Target, a (2Fe-2S) ferredoxin domain-containing protein from Rhodopseudomonas: MLICGKCLSKIDGGKKLKQALKAELKRAAAARGGKRPKLVTTSCLGICPKRAVVTASAGTLAWGEYVLVEDRAAANSASKLLDA

Starting binder, a nanobody numbered sequentially along its chain: EVQLQASGGGLVQAGGSLRLSCAASGRTSSYGTMAWFRQAPGKEREFVTAINIYNDGTSYTDSVKGRFTISRDNAKNTVYLEMNSLKPEDTAVYYCATSEHYYYNNPYNEGKYDYWGQGTQVTVSS

Co-folded model of the target and the binder:
């Protein structure tokens, strides 16, 4: 799974958001009988929101889809990344 | 956590116009996709239009292109569907929906929308 490093450095609280997303991915993956997938920091994904972090999974990329994670959306974002 | 209230439906004659509104309340998102779907009696719910909240990019199903316009007012957390040149075939319950996904190429998968409004009836008579 990918997370945009430029987005993380731009937003206030990006470290907390990344940790919240990791925790929710672990919880959601365990509920599906799996382990938390590796969250890889990457360069710009071509989408530059001012107040969100761009993330993707292999499933979302297969359809040209991205999950834009705002501060309060880590659990929903984890589910979308896993279920794509 | 997000509640969507669709309104503005009604009865109009063919060739008429209506404007639908979808007001979002609760834990609203500043990003993602908002869409309109519709369901005619005896038919499956189908995609009508979507707007990407990130860049205001729009998509329309072919049967409504040039007649319908989606827009939004971010200050009011409201999305609008301006419907012109209405036809009897446009008769349906119109539903608004929202997702935190950014749908680059494929906004029509209703299974990926998280929150749905209750719908508003549009009836177009000949």

The site comprised the target's Glu65–Leu68 strand, neighbouring loops bearing Ile47–Ala52 and Glu70, and the helical residues Trp63, Asn76 and Lys80. All structures and outcomes here were computed, and experiments might disagree. Each variant was compared with the best design so far, the reference, and every substitution was in the binder.

## Position 27

Arg27 to Asn changed CDR1 of the starting design, which had no reliable docking position. The variant was predicted to lose affinity. It too failed to dock convincingly, so no contacts explained the loss.

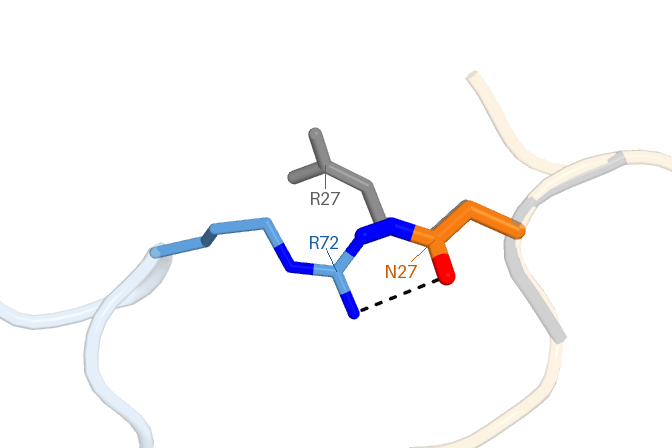
Arg27 to Asn near Arg72, with the old binder overlaid on the new pose (old side chain gray, new orange, target blue). In every panel, a dashed line is a polar contact in that particular model; some don't hold up in repeat predictions, and the text doesn't count them.

## Positions 102 and 104

Tyr102 to Ile and Tyr104 to Lys replaced CDR3 residues with no assignable contacts. Together they strengthened predicted binding, and this became the reference. A defined complex emerged, with Ile102 against target Glu65, Val67 and Lys80, and Lys104 salt-bridged to Glu65. Hydrophobic packing and charge pairing plausibly both helped, though their shares were unresolved.

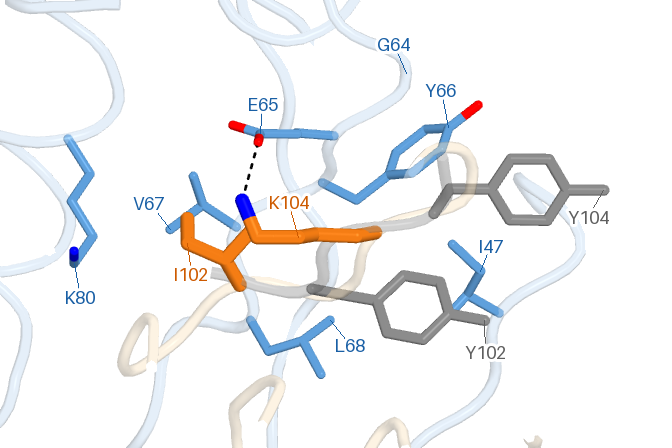
Tyr102 to Ile and Tyr104 to Lys beside Glu65, Val67 and Lys80.

## Positions 29 and 103

Ser29 to Gly was paired with Tyr103 to Arg. Ser29 had hydrogen-bonded to target Glu70; Tyr103 had rested on Ile47, Tyr66 and Leu68, pairing backbones with Tyr66. The substitutions sharply reduced predicted affinity. No credible pose remained, perhaps because a charge suited that hydrophobic patch poorly, although Gly29 could have contributed.

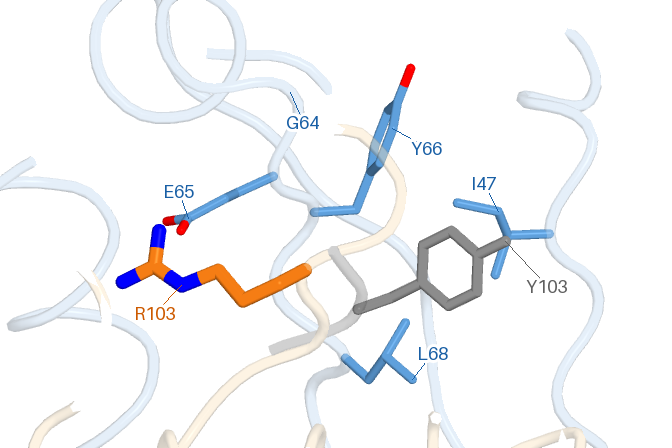
Tyr103 to Arg, overlaid on the earlier pose by Ile47, Tyr66 and Leu68.

## Positions 54 and 103

Tyr54 to Leu accompanied Tyr103 to Arg. In CDR2, Tyr54 had lain along target Ile47, Cys48 and Pro49, hydrogen-bonding to the Cys48 backbone. The calculations strongly disfavored complex formation. Docking became uncertain. Leucine lacks tyrosine's hydroxyl, but the change at 103 obscured any cost of that.

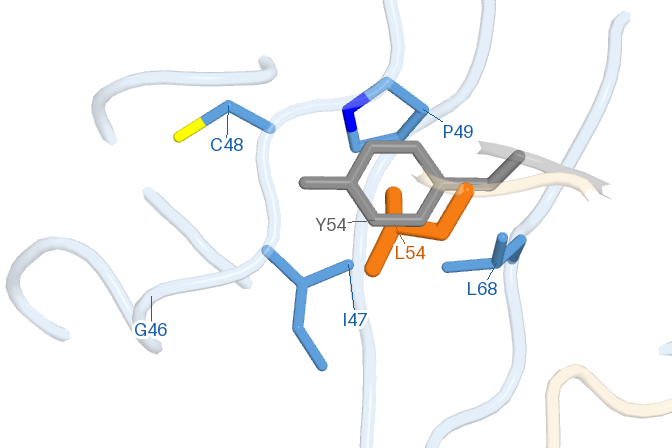
Tyr54 to Leu, overlaid on the earlier pose by Ile47, Cys48 and Pro49.

## Position 112

Lys112 to Trp altered a CDR3 residue lying against target Trp63. Predicted binding was judged worse than the reference's. The indole touched Trp63 and Glu65, but binder Glu100 and His101 lost contact with target Lys80. Its bulk may have displaced the loop, and it removed a positive charge near Glu65.

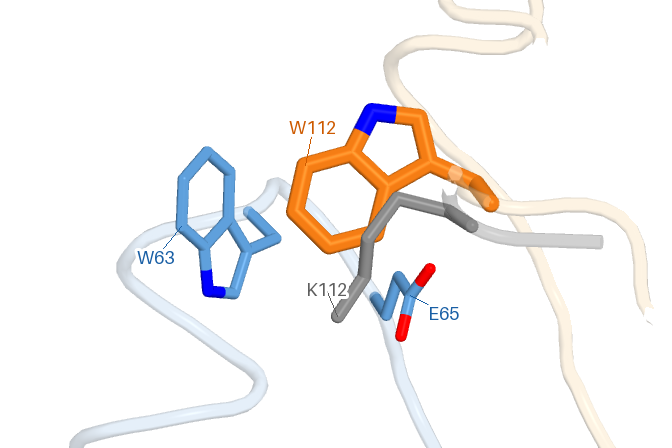
Lys112 to Trp beside Trp63 and Glu65.

## Position 109

Asn109 to Gln lengthened another CDR3 neighbour of target Trp63. The variant was expected to retain roughly the same affinity and was not adopted. Glutamine kept the contact, suggesting that either amide fitted.

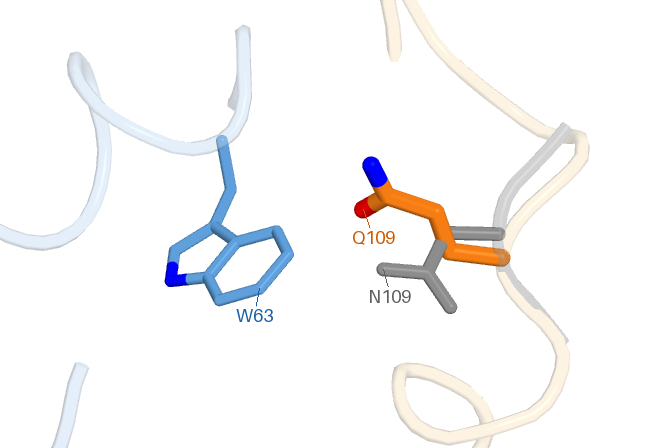
Asn109 to Gln beside Trp63.

## Position 104

Lys104 to Phe removed the salt bridge to target Glu65. This greatly weakened modelled binding. The binder no longer docked reliably, suggesting that the charge pair was an anchor that a nonpolar ring could not replace.

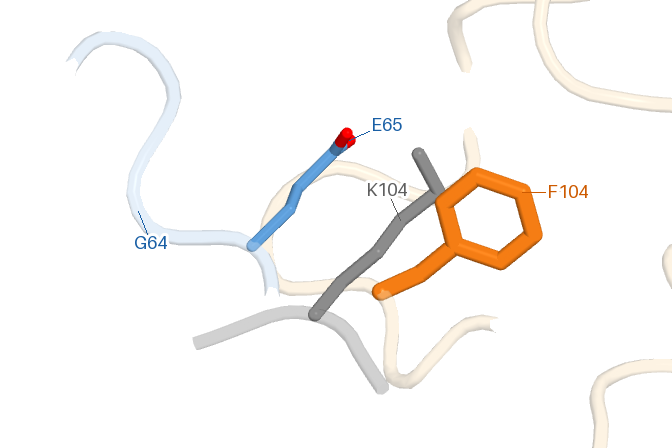
Lys104 to Phe near Gly64 and Glu65.

## Position 103

Tyr103 to Met put a flexible, nonpolar chain where the ring had covered target Ile47, Tyr66 and Leu68. The substitution reduced predicted affinity severely. With no dependable pose left, hydrophobicity alone seemed insufficient for this patch.

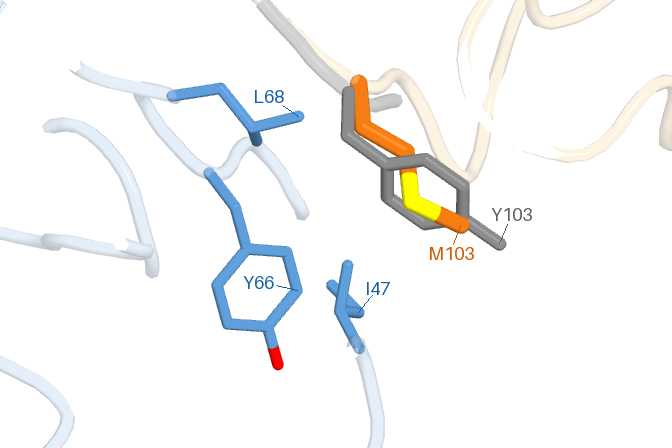
Tyr103 to Met near Ile47, Tyr66 and Leu68.

## Positions 28 and 103

Thr28 to Gln came with Tyr103 to Lys. Thr28, in CDR1, had only grazed target Asn76, whereas Tyr103 occupied the hydrophobic patch. The calculations weighed heavily against this complex. Its orientation was unresolved; losing the ring was the likelier cause, though the effects were not separated.

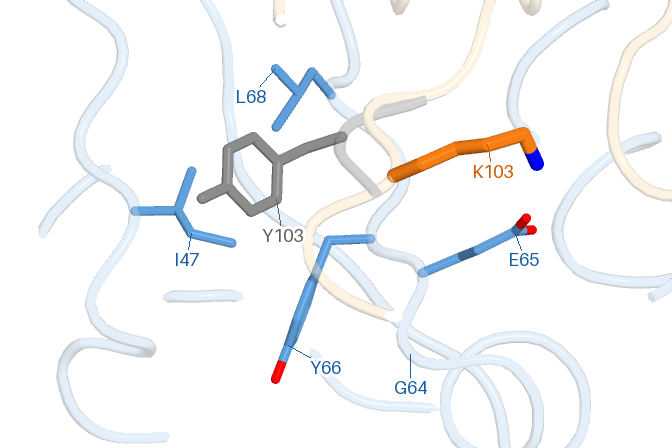
Tyr103 to Lys, overlaid on the earlier pose by Ile47, Tyr66 and Leu68.

## Position 30

Ser30 to Arg replaced a CDR1 residue hydrogen-bonded to target Glu70 through both side chain and backbone. Predicted binding was judged better, making this the reference.

Arg30 kept the backbone bond and lay against target Arg51, which binder Tyr31 now also touched. Binder Ser29 lost its bond to target Glu70, as did binder Glu100 to target Lys80. Arginines can stack despite their like charges, so the added packing may have outweighed the repulsion and lost bonds.

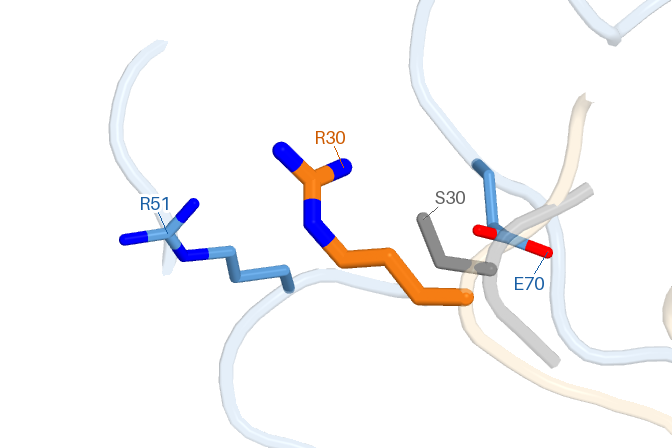
Ser30 to Arg beside Arg51 and Glu70.

## Position 101

His101 to Arg changed a CDR3 residue that paired backbones with target Leu68, hydrogen-bonded to Glu70 and touched Asn76. The variant was predicted to lose much affinity. No convincing pose survived; arginine was perhaps too long for this position, even with a carboxylate nearby.

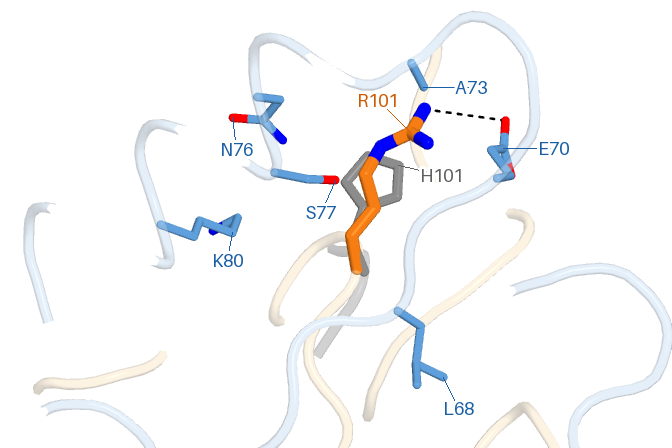
His101 to Arg near Leu68, Glu70, Asn76 and Lys80.

## Position 103 again

Tyr103 to Ile placed a branched side chain at the target's Ile47, Tyr66 and Leu68 patch. Modelled binding weakened drastically. As with methionine, the pose became uncertain, pointing to a need for tyrosine's broad, flat ring.

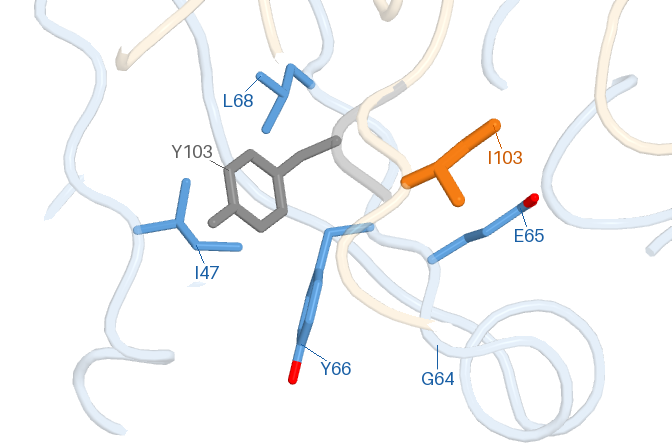
Tyr103 to Ile, overlaid on the earlier pose by Ile47, Tyr66 and Leu68.

## Position 112 again

Lys112 to Arg kept the positive charge beside target Trp63. The substitution enhanced predicted affinity and was carried into the reference. Arg112 still touched Trp63 and added a salt bridge to Glu65, while binder Glu100 regained its backbone bond to target Lys80. Guanidinium apparently suited both the aromatic and the acidic neighbour, whereas tryptophan had offered no charge.

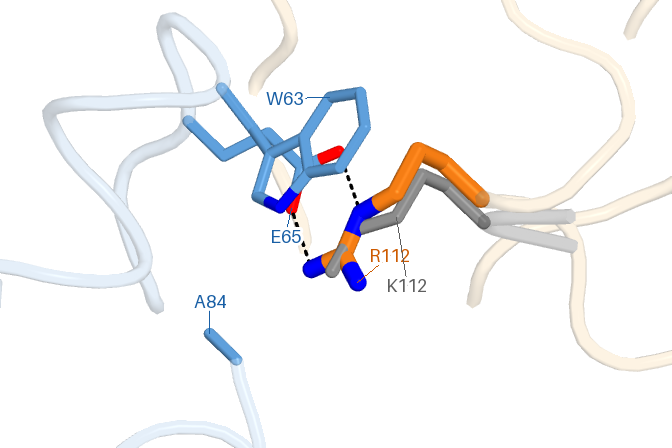
Lys112 to Arg beside Trp63 and Glu65.

## Positions 103 and 104

Tyr103 to Val and Lys104 to Tyr altered the residues on the target's hydrophobic patch and Glu65, respectively. The calculations strongly disfavored the complex.

Tyr104 now touched target Ile47 and Tyr66 and paired backbones with Gly64, while Val103 lay against Glu65. Binder Arg30, His101 and Ile102 also lost contacts. The loop seemed to have slipped, returning a ring to the patch but disrupting its other interactions.

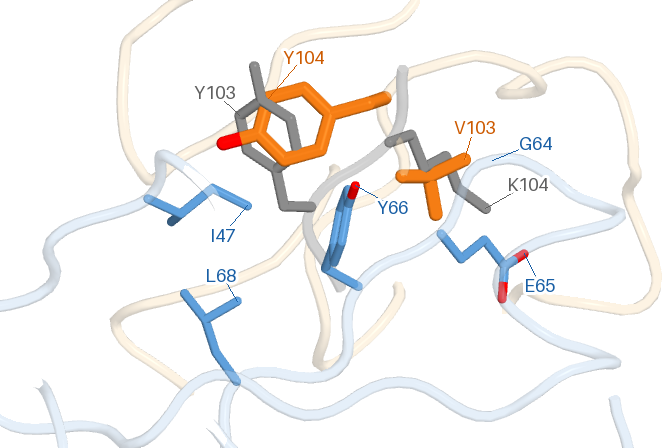
Tyr103 to Val and Lys104 to Tyr near Ile47, Gly64, Glu65 and Tyr66.

## Positions 102 and 103

Ile102 to Tyr was combined with Tyr103 to Met. Ile102 had touched target Glu65, Val67 and Lys80, and Tyr103 the hydrophobic patch. Predicted binding was judged far worse.

The pose shifted: Tyr102 inherited Tyr103's contacts, including the backbone pairing, and Met103 moved to target Glu65. Binder Arg30 lost target Arg51 and Glu70. The patch again appeared to recruit a nearby tyrosine, here at the expense of CDR1 contacts.

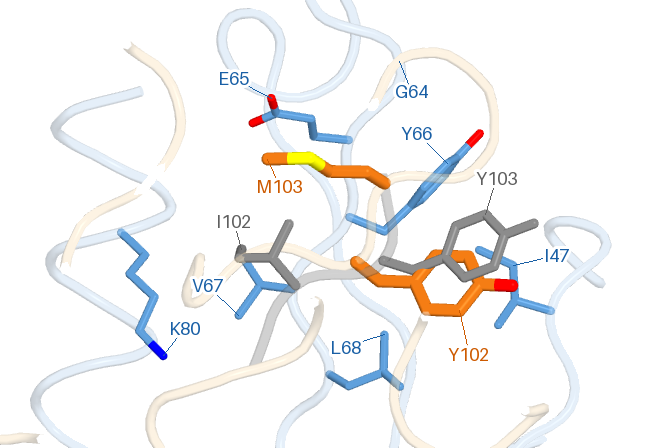
Ile102 to Tyr and Tyr103 to Met along Glu65–Leu68, with Ile47 and Lys80.

## Position 101 again

His101 to Val replaced the imidazole that bonded to target Glu70 and touched Asn76 and Lys80. The variant was expected to bind much more weakly.

Valine preserved that packing and the backbone pairing with target Leu68, but not the Glu70 bond. Binder Glu100 and Asn109 also lost their contacts with target Lys80 and Trp63, respectively. Taken with the arginine result, this suggested a need for both compactness and hydrogen bonding.

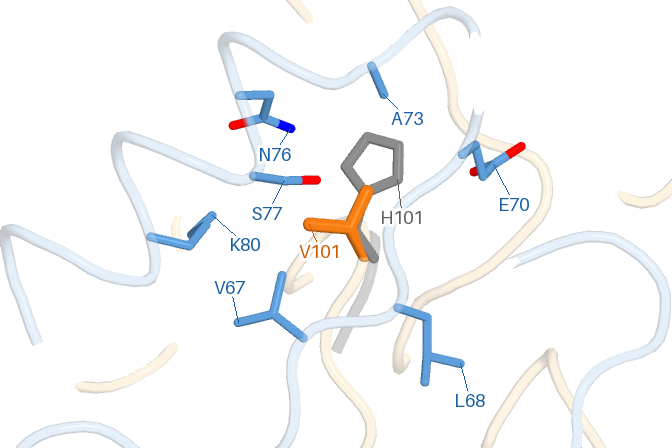
His101 to Val near Leu68, Glu70, Asn76 and Lys80.

## Positions 30 and 104

Arg30 to Ser and Lys104 to Tyr restored starting residues in place of those contacting target Arg51 and Glu65, respectively. Together they greatly weakened modelled binding.

Ser30 retained the backbone bond to target Glu70, and binder Ser29 regained its own bond there, but Arg30's packing was gone. Tyr104 touched Glu65 without a salt bridge. Both losses probably mattered, given the earlier single substitutions at these positions.

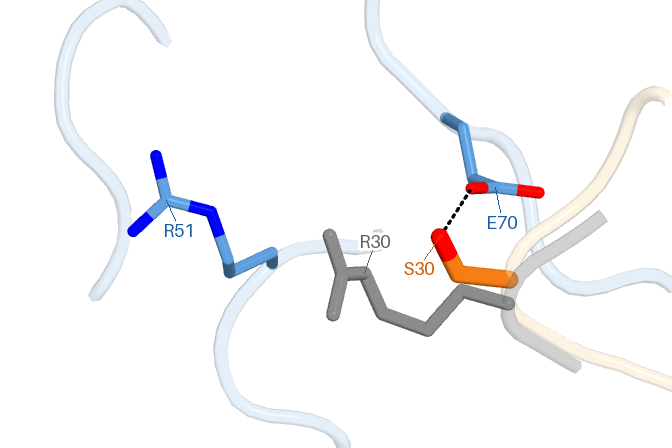
Arg30 to Ser beside Arg51 and Glu70.

## What the predictions favored

The best design carried Ser30 to Arg, Tyr102 to Ile, Tyr104 to Lys and Lys112 to Arg. It had a well-defined modelled interface and was predicted to bind far better than the starting nanobody.

Final sequence: EVQLQASGGGLVQAGGSLRLSCAASGRTSRYGTMAWFRQAPGKEREFVTAINIYNDGTSYTDSVKGRFTISRDNAKNTVYLEMNSLKPEDTAVYYCATSEHIYKNNPYNEGRYDYWGQGTQVTVSS

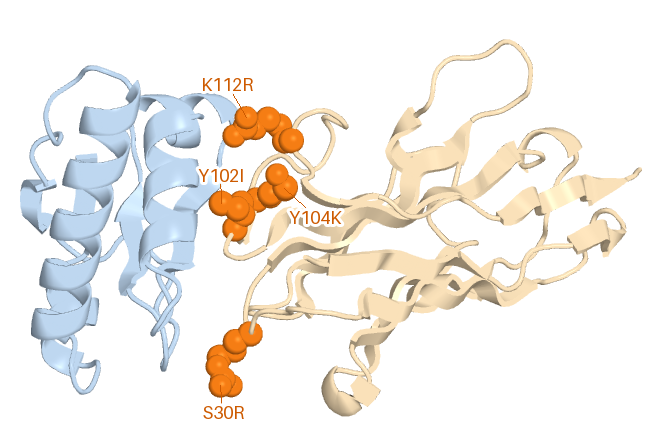
The final complex, with target pale blue, binder pale orange and substituted side chains as orange spheres.

The predictions favored a CDR3 running along the target strand, with binder residues 101, 103 and 105 pairing backbones with target Leu68, Tyr66 and Gly64. Its side chains needed to match their neighbours: histidine at 101 for Glu70, tyrosine at 103 for the Ile47, Tyr66 and Leu68 patch, lysine at 104 for Glu65, and arginine at 112 for Glu65 and Trp63. Isoleucine at 102 covered Val67, although it was never tested alone, and either amide served at 109.

Around this core, arginine was preferred at 30, against target Arg51. Binder Tyr31 and Tyr54 covered the target's Ile47–Ala52 loop, and binder Asp114 salt-bridged to target Lys80, though none of these was varied alone. The changes to avoid were replacing Tyr103 with aliphatic or charged residues, exchanging His101 for a long or nonpolar side chain, and trading the positive charges at 104 and 112 for aromatic rings.